The target is a bacterial PIN domain-containing protein.

Target sequence: MVMNDYVADTHALCWYLTRDPRLGTQAQAVFEQAASGNAKIWVSSIVLAEMFYLLDKQGRSFLFGELFEKLEQVEQFTFIDFVAEDTLQFSHFLAIPEMHDRIIVASAAKLAAVCLTKDEKIIASGLVNTRW

Starting binder sequence: MTEEERRRAAAKRRLLRLVEEAVMAEDYDRAREFVRNAEEDPDGLYFVLLLLVNEAEDAKTPEAGKRRLRRHIEELRAFQAEEERRLAQ

Predicted structure:
């Protein structure tokens, strides 16, 4: 069986990690499939950076290392880097104006992954498959 | 400080107290409810508090979880107090 690849945006990952009911029901099911070993969730370096800033705003950036290690140690999560060559693909994603979202969507396209997002601009763009 | 800044600071202090009290009572669902029912979180406080409540619930013993949570809340109060002094200058 071919295991599906997913890329989570920052809201999806944070709401999963905090057990927030605002996480969409299909996205929740994907995280549960990944926890059972039946899906892989890729985490962009930009999502990790945004999580650091959320913690840092409360003087809690020291918690980031523990969170990073937890994500790194489990098989369902894999990190994907944003590298210089990825910027060459941005002309394919002009319909997504926000830079952070463009990086996330470009990562999903690179991996042929489904993007876990509620963002209506990403969904309406049709540039990647989405699930919420 | 502006009136809005004072109001937000007071709301943050109240939220920290309510979350601490709920966790000390081992009512983790109530603690999370206080966070979810607060105003929008532009500063990341909700993310931090939910992580801390979950950490306290998942601790080896309730006593260890409560002690760790209380330490974090004390540090958040100190951080908030420093921010309030900065805004008052």
């Amino acid at each position: 069986m071919v295991m599906n690849d997913y890329v989570a945006d920052t809201h999806a990952l944070c709401w999963y990690l905090t057990r927030d009911p605002r996480l969409g029901t299909q996205a929740q099911a994907v995280f549960e499939q990944a926890a059972s070993g039946n899906a892989k969730i890729w985490v962009s370096s930009i999502v990790l950076a945004e999580m650091f800033y959320l913690l840092d705003k409360q003087g809690r950036s020291f918690l980031f290392g523990e969170l990073f290690e937890k994500l790194e140690q489990v098989e369902q999560f894999t990190f994907i880097d944003f590298v210089a060559e990825d910027t060459l693909q941005f002309s394919h994603f002009l319909a997504i104006p926000e830079m952070h979202d463009r990086i996330i969507v470009a990562s999903a396209a690179k991996l042929a992954a489904v993007c876990l997002t509620k963002d209506e601009k990403i969904i309406a763009s049709g540039l990647v498959n989405t699930r919420w | 400080m502006t009136e809005e800044e004072r109001r937000r600071a007071a709301a943050k202090r109240r939220l920290l107290r309510l979350v601490e009290e709920a966790v000390m009572a081992e009512d983790y669902d109530r603690a999370r409810e206080f966070v979810r029912n607060a105003e929008e979180d532009p500063d990341g406080l909700y993310f931090v508090l939910l992580l801390l409540v979950n950490e306290a619930e998942d601790a080896k013993t309730p006593e260890a979880g409560k002690r760790r949570l209380r330490r974090h809340i004390e540090e958040l109060r100190a951080f908030q107090a420093e921010e309030e002094r900065r805004l008052a200058q």

All structures and outcomes here come from computed predictions of the complex, and none is measured.

The first variant changes Glu75 to Asp and Leu76 to Glu in the binder's fourth helix. Both original residues rest against target Arg60, with which Glu75 forms a salt bridge. Carrying these mutations, the binder is predicted to be far weaker than the starting design, which remains the current lead. No reliable bound arrangement emerges, so contacts cannot explain the result, although exchanging a hydrophobic contact for a charge is a plausible cost.

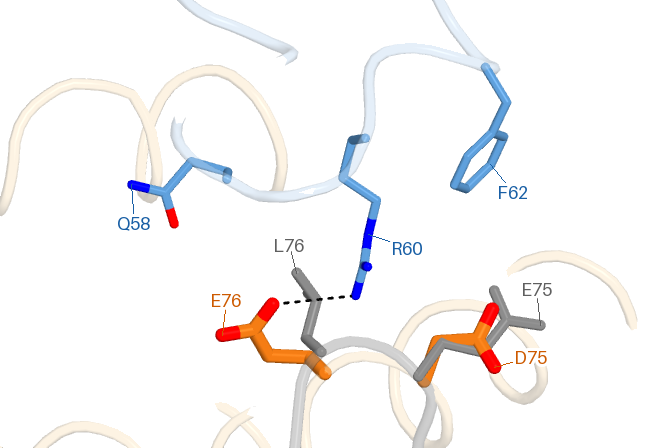
Glu75 to Asp and Leu76 to Glu, with old side chains gray, new ones orange, and target Gln58, Arg60 and Phe62 blue. The close-ups each come from a single predicted structure, whose polar contacts are dashed; only those that persist from model to model count as bonds in the text.

In the binder's third helix, Asn54 to Trp replaces a residue that grazes target Leu17, Thr18 and Arg19. Once it is introduced, the predicted interaction weakens. Trp54 reaches target Lys70, while target Arg19 gains a contact with binder Arg32 but loses its salt bridge to binder Asp58. The bulky ring may disturb this polar region.

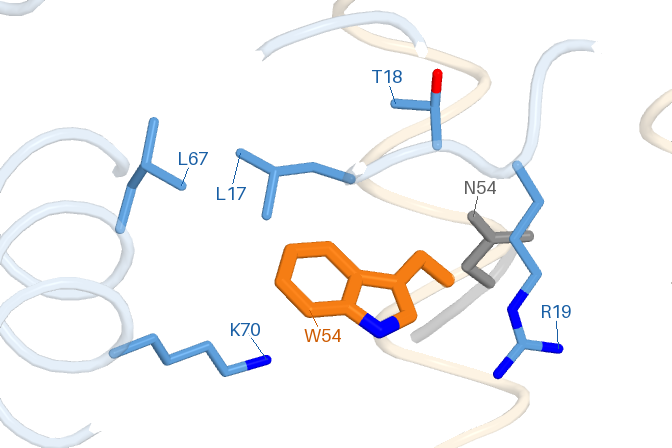
Asn54 to Trp, with target Leu17, Thr18, Arg19 and Lys70.

The next variant combines Arg36 to Leu in the second helix with Gly44 to Ser in the third. Arg36 lies against target Pro21, and Gly44 only brushes target Leu54 and Gln58. With both in place, the modelled binder outbinds the current lead by a wide margin and replaces it. Leu36 keeps the proline contact, while Ser44 meets target Leu54 and Lys57 and hydrogen bonds to Gln58. Binder Pro42 and Asp43 lose backbone hydrogen bonds, but new hydrogen bonds link binder Lys12 to target Gln58 and binder Asp43 to target His11. A nonpolar partner for proline and a snugger fit at position 44 could both contribute.

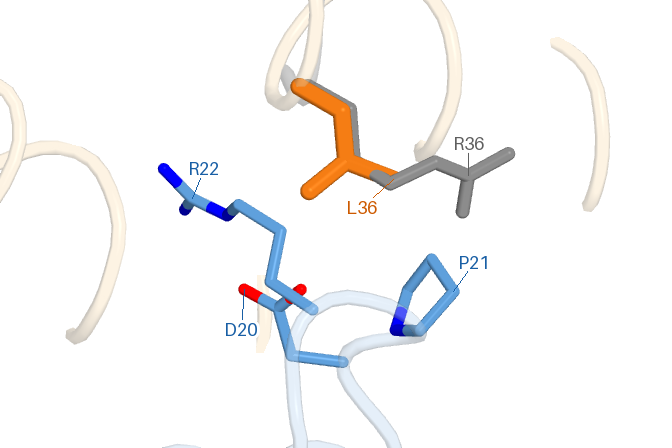
Arg36 to Leu, with target Asp20, Pro21 and Arg22.

Leu51 to Phe, in the third helix, is paired with Phe79 to Val, in the fourth. Leu51 touches target Thr18 and Leu67, and Phe79 covers target Lys57, Gln58 and Gly59. Carrying this pair, the binder is expected to be much weaker than the current lead. Phe51 trades Thr18 for target Leu63, Val79 scarcely reaches Gln58, and binder Phe47 loses contact with target Leu67. Crowding at one position, lost coverage at the other, or both may be responsible.

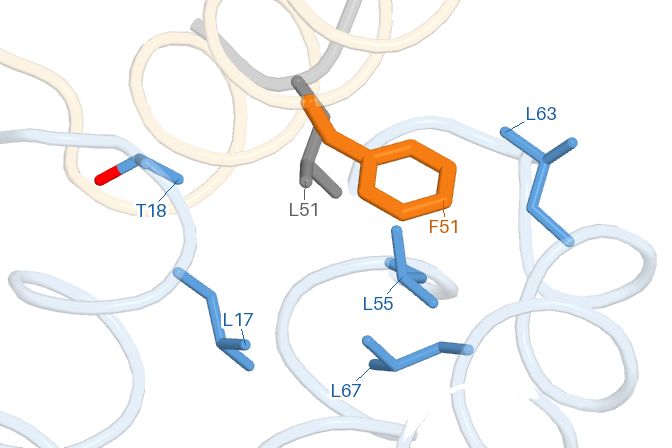
Leu51 to Phe, with target Thr18, Leu55, Leu63 and Leu67.

Another variant joins Phe79 to Val with Val48 to Ile, whose third-helix valine sits against target Leu55, Gln58 and Arg60. Once these are introduced, the computed interaction weakens sharply. Ile48 keeps the same partners, but Val79 makes no lasting contact, and binder Phe47 and Leu51 part from target Leu54 and Thr18, respectively. Suspicion falls on the recurring Val79, though neither variant isolates it.

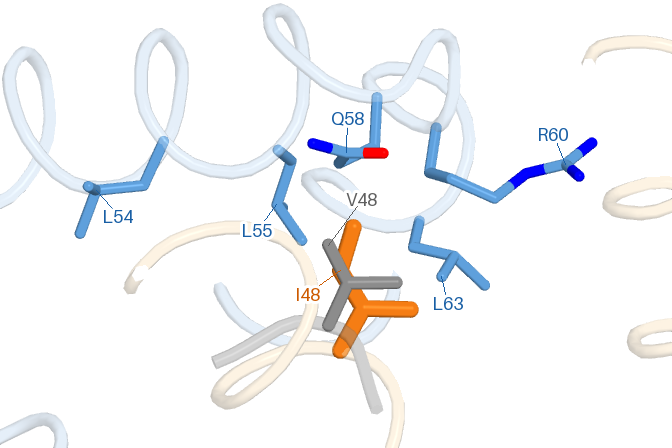
Val48 to Ile, with target Leu55, Gln58 and Arg60.

Asp43 to Glu lengthens a third-helix side chain that hydrogen bonds to target His11. With it in place, the binder is predicted to outbind the current lead, and the mutation is kept. Glu43 forms a salt bridge with target Arg22 instead. The extra methylene probably brings the carboxylate within reach of that positive charge.

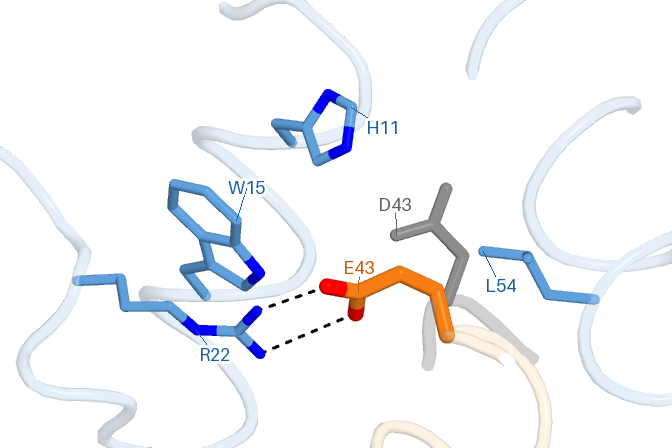
Asp43 to Glu, with target His11, Trp15 and Arg22.

Phe47 to Val and Phe79 to Leu replace two aromatic rings. From the third helix, Phe47 contacts a largely hydrophobic patch of target Cys14, Thr18, Leu54, Leu55 and Leu67, while Phe79 spans target Lys57 through Gly59. Carrying both mutations, the binder is predicted to be far weaker than the current lead. Val47 merely skims Thr18, Leu79 skims Gln58 and Gly59, and binder Lys12 loses its hydrogen bond. The smaller side chains seem unable to cover the same surface, though their separate costs are unknown.

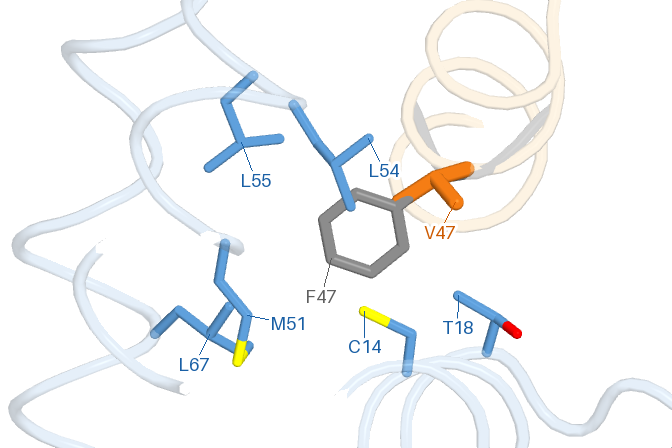
Phe47 to Val, with target Cys14, Thr18, Leu54, Leu55 and Leu67.

Leu76 to Ile alters a binder residue that now touches target Gln58 and Arg60. Once it is introduced, the modelled interaction strengthens, and this variant becomes the current lead. Ile76 retains only Arg60, but binder Asn54 gains a hydrogen bond to target Arg19, and binder His72 reaches target Leu63. Branching closer to the backbone may subtly adjust how the binder sits.

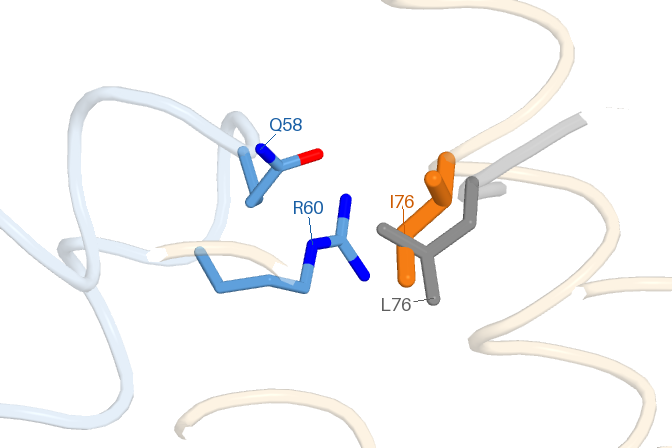
Leu76 to Ile, with target Gln58 and Arg60.

Phe47 to Met comes together with Asn54 to Phe. The patch under Phe47 now includes target Met51, and Asn54 hydrogen bonds to target Arg19 and the backbone of Thr18. With these mutations in place, the binder is expected to underperform the current lead severely. Its placement on the target is too uncertain to assign contacts. Methionine lacks a flat ring and phenylalanine cannot make asparagine's hydrogen bonds, so either change could matter.

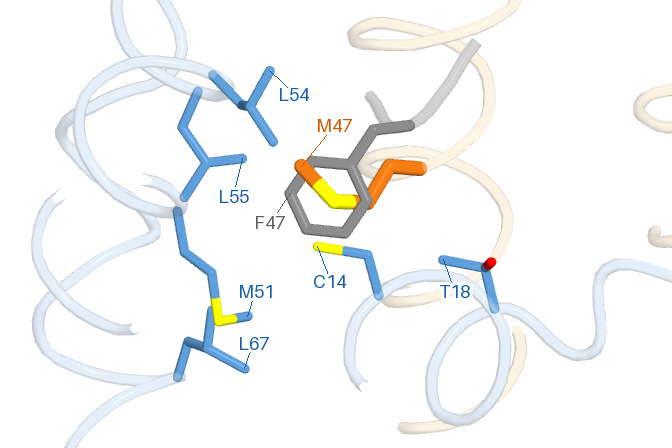
Phe47 to Met, with target Cys14, Thr18, Met51 and Leu55.

Phe47 to Gln, on its own, puts an amide on the same hydrophobic patch. Carrying it, the binder is predicted to be much weaker than the current lead. Gln47 hydrogen bonds to target Thr18 and Asp20 but stays packed only against Leu54. The new polar bonds apparently cannot repay the loss of buried nonpolar surface.

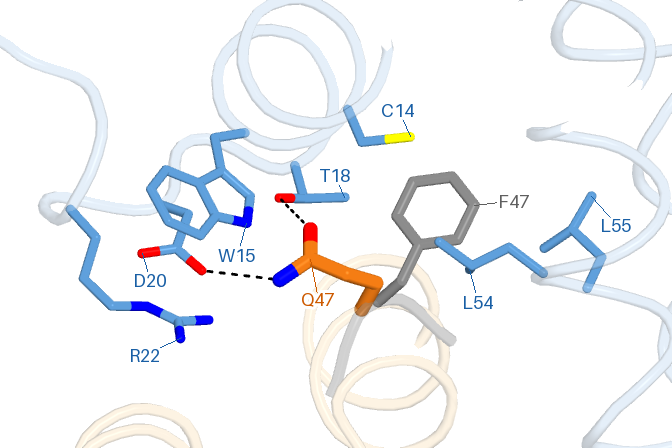
Phe47 to Gln, with target Thr18, Asp20 and Leu54.

Phe47 to Tyr adds a hydroxyl to the ring on that patch, and the accompanying Leu51 to Ser shortens a side chain touching target Thr18 and Leu67. Once both are introduced, the computed interaction weakens. Tyr47 keeps much of the patch but loses target Leu54 and Leu67, and Ser51 hardly reaches Thr18. Both mutations add polarity where the target probably prefers hydrocarbon, so neither can be singled out.

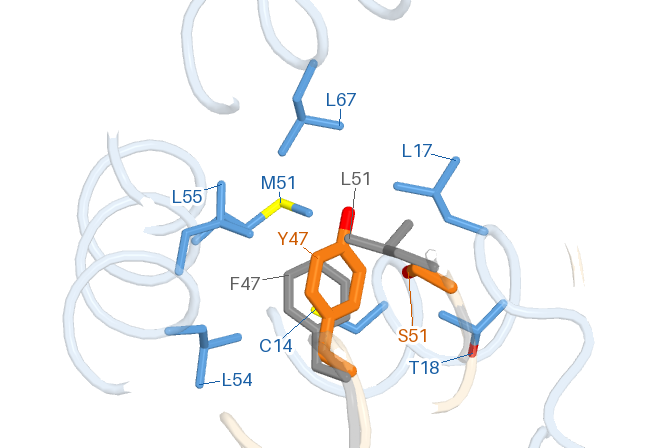
Phe47 to Tyr and Leu51 to Ser, with target Thr18, Leu54 and Leu67.

Glu55 to Tyr, in the third helix, replaces an acid lying near the similarly charged target Glu66. With it in place, the modelled binder appears to roughly match the current lead, and the mutation is not kept. Tyr55 makes only glancing contact with target Glu66 and Leu67. The charge repulsion may be mild, and the ring seems to add little.

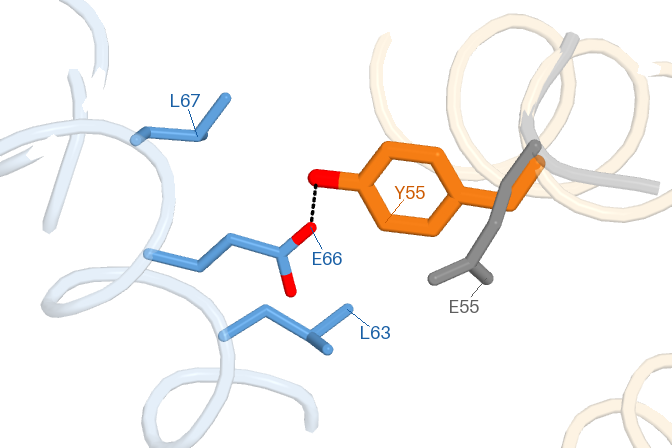
Glu55 to Tyr, with target Leu63, Glu66 and Leu67.

Leu36 to Lys returns a positive charge to the binder position facing target Pro21. Carrying it, the binder is expected to be far weaker than the current lead. Lys36 still touches Pro21, so the contacts alone do not explain the drop. Proline's nonpolar ring may favor leucine, and nearby target Arg19 and Arg22 may repel a cation, which would also fit the earlier gain when Arg36 is replaced.

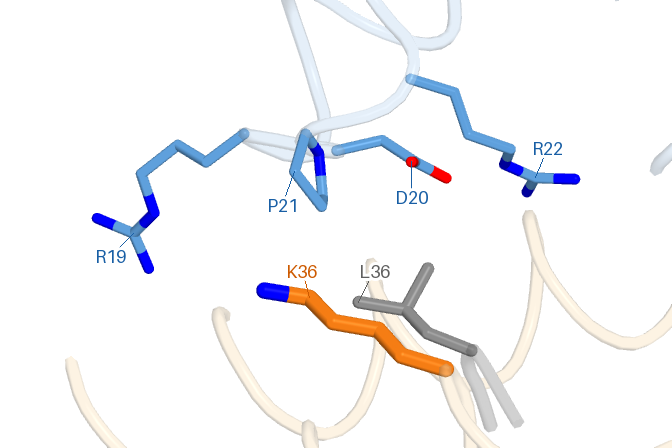
Leu36 to Lys, with target Arg19, Pro21 and Arg22.

Phe47 to Leu and Phe79 to Gln again exchange both rings, one lying on the target's hydrophobic patch and the other across target Lys57, Gln58 and Gly59. Once they are introduced, the computed interaction weakens greatly. The binder finds no dependable position on the target, leaving no new contacts to inspect. Losing the broad face of either ring could account for the result.

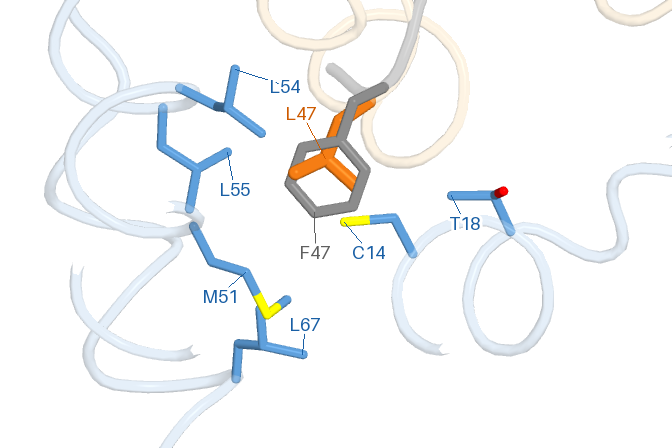
Phe47 to Leu, with target Cys14, Thr18, Met51, Leu54, Leu55 and Leu67.

Asp41 to Ala is combined with Glu75 to Gly. Asp41 sits in a binder loop without a consistent target partner, while Glu75 still forms its salt bridge with target Arg60. With these in place, the binder is predicted to outbind the current lead, and both mutations are kept. Ala41 likewise has no regular partner, and Gly75 only grazes Arg60. The contacts offer no reason for the gain, but they suggest that this salt bridge is dispensable.

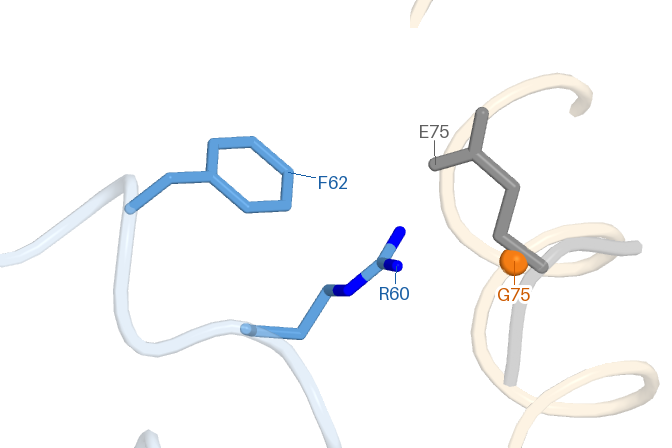
Glu75 to Gly, with target Arg60 and Phe62.

Glu57 to Phe replaces a third-helix acid that forms a salt bridge with target Arg19. Carrying it, the binder is expected to bind about as well as the current lead, which stays unchanged. Phe57 finds no lasting partner, and binder Asp58 also loses its bridge to Arg19, but binder Arg32 gains hydrogen bonds to the backbone of target Thr18 and Arg19. The gains and losses may roughly cancel.

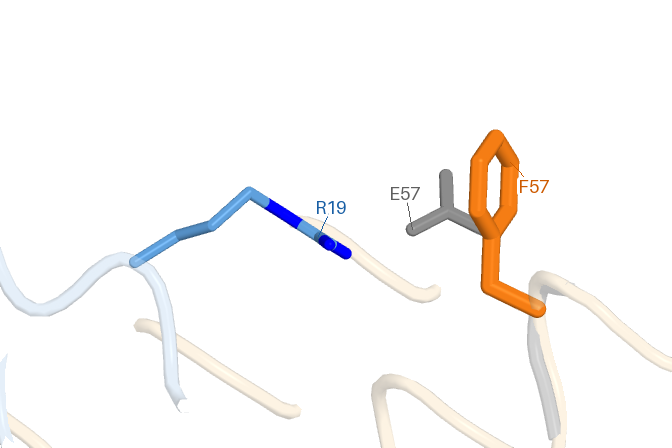
Glu57 to Phe, with target Arg19.

Phe79 to Glu puts an acid in place of the ring covering target Lys57, Gln58 and Gly59. Once it is introduced, the predicted interaction weakens. Glu79 touches only Gly59 and forms no salt bridge with nearby target Lys57 or Arg60. This site seems to reward broad coverage more than a complementary charge.

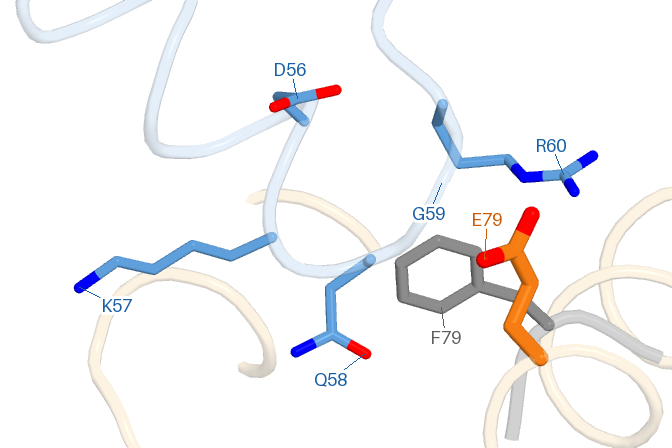
Phe79 to Glu, with target Lys57, Gln58, Gly59 and Arg60.

The best design overall carries Arg36 to Leu, Asp41 to Ala, Asp43 to Glu, Gly44 to Ser, Glu75 to Gly and Leu76 to Ile. It is predicted to bind far better than the starting design, and its interface is modelled with confidence.

Final binder sequence: MTEEERRRAAAKRRLLRLVEEAVMAEDYDRAREFVLNAEEAPESLYFVLLLLVNEAEDAKTPEAGKRRLRRHIEGIRAFQAEEERRLAQ

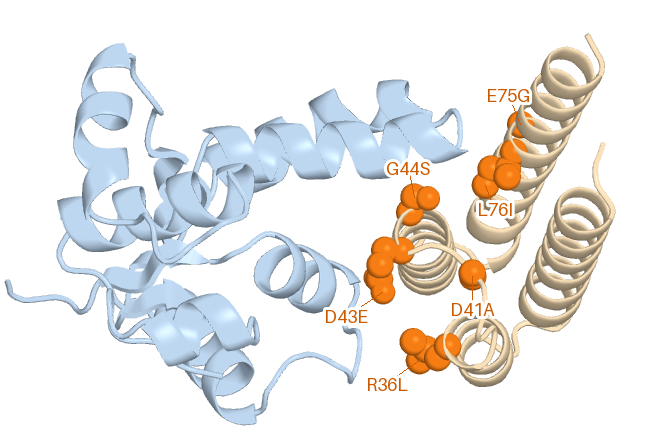
The final complex, with the target pale blue, the binder pale orange, and side chains that differ from the start as orange spheres.

Against this target, the predictions favor a binder anchored by two aromatic rings, Phe47 on the hydrophobic patch around target Leu54, Leu55 and Leu67, and Phe79 across target Lys57 through Gly59. Around these they favor nonpolar Leu36 against target Pro21, branched Ile76 against target Arg60, and an acid at position 43 long enough to reach target Arg22. Small polar side chains at binder positions 44 and 54 supply hydrogen bonds, while the acids at 55, 57 and 75 seem less important. The predictions argue against smaller or more polar replacements for either ring, a positive charge at binder position 36, and a bulky aromatic at binder position 54.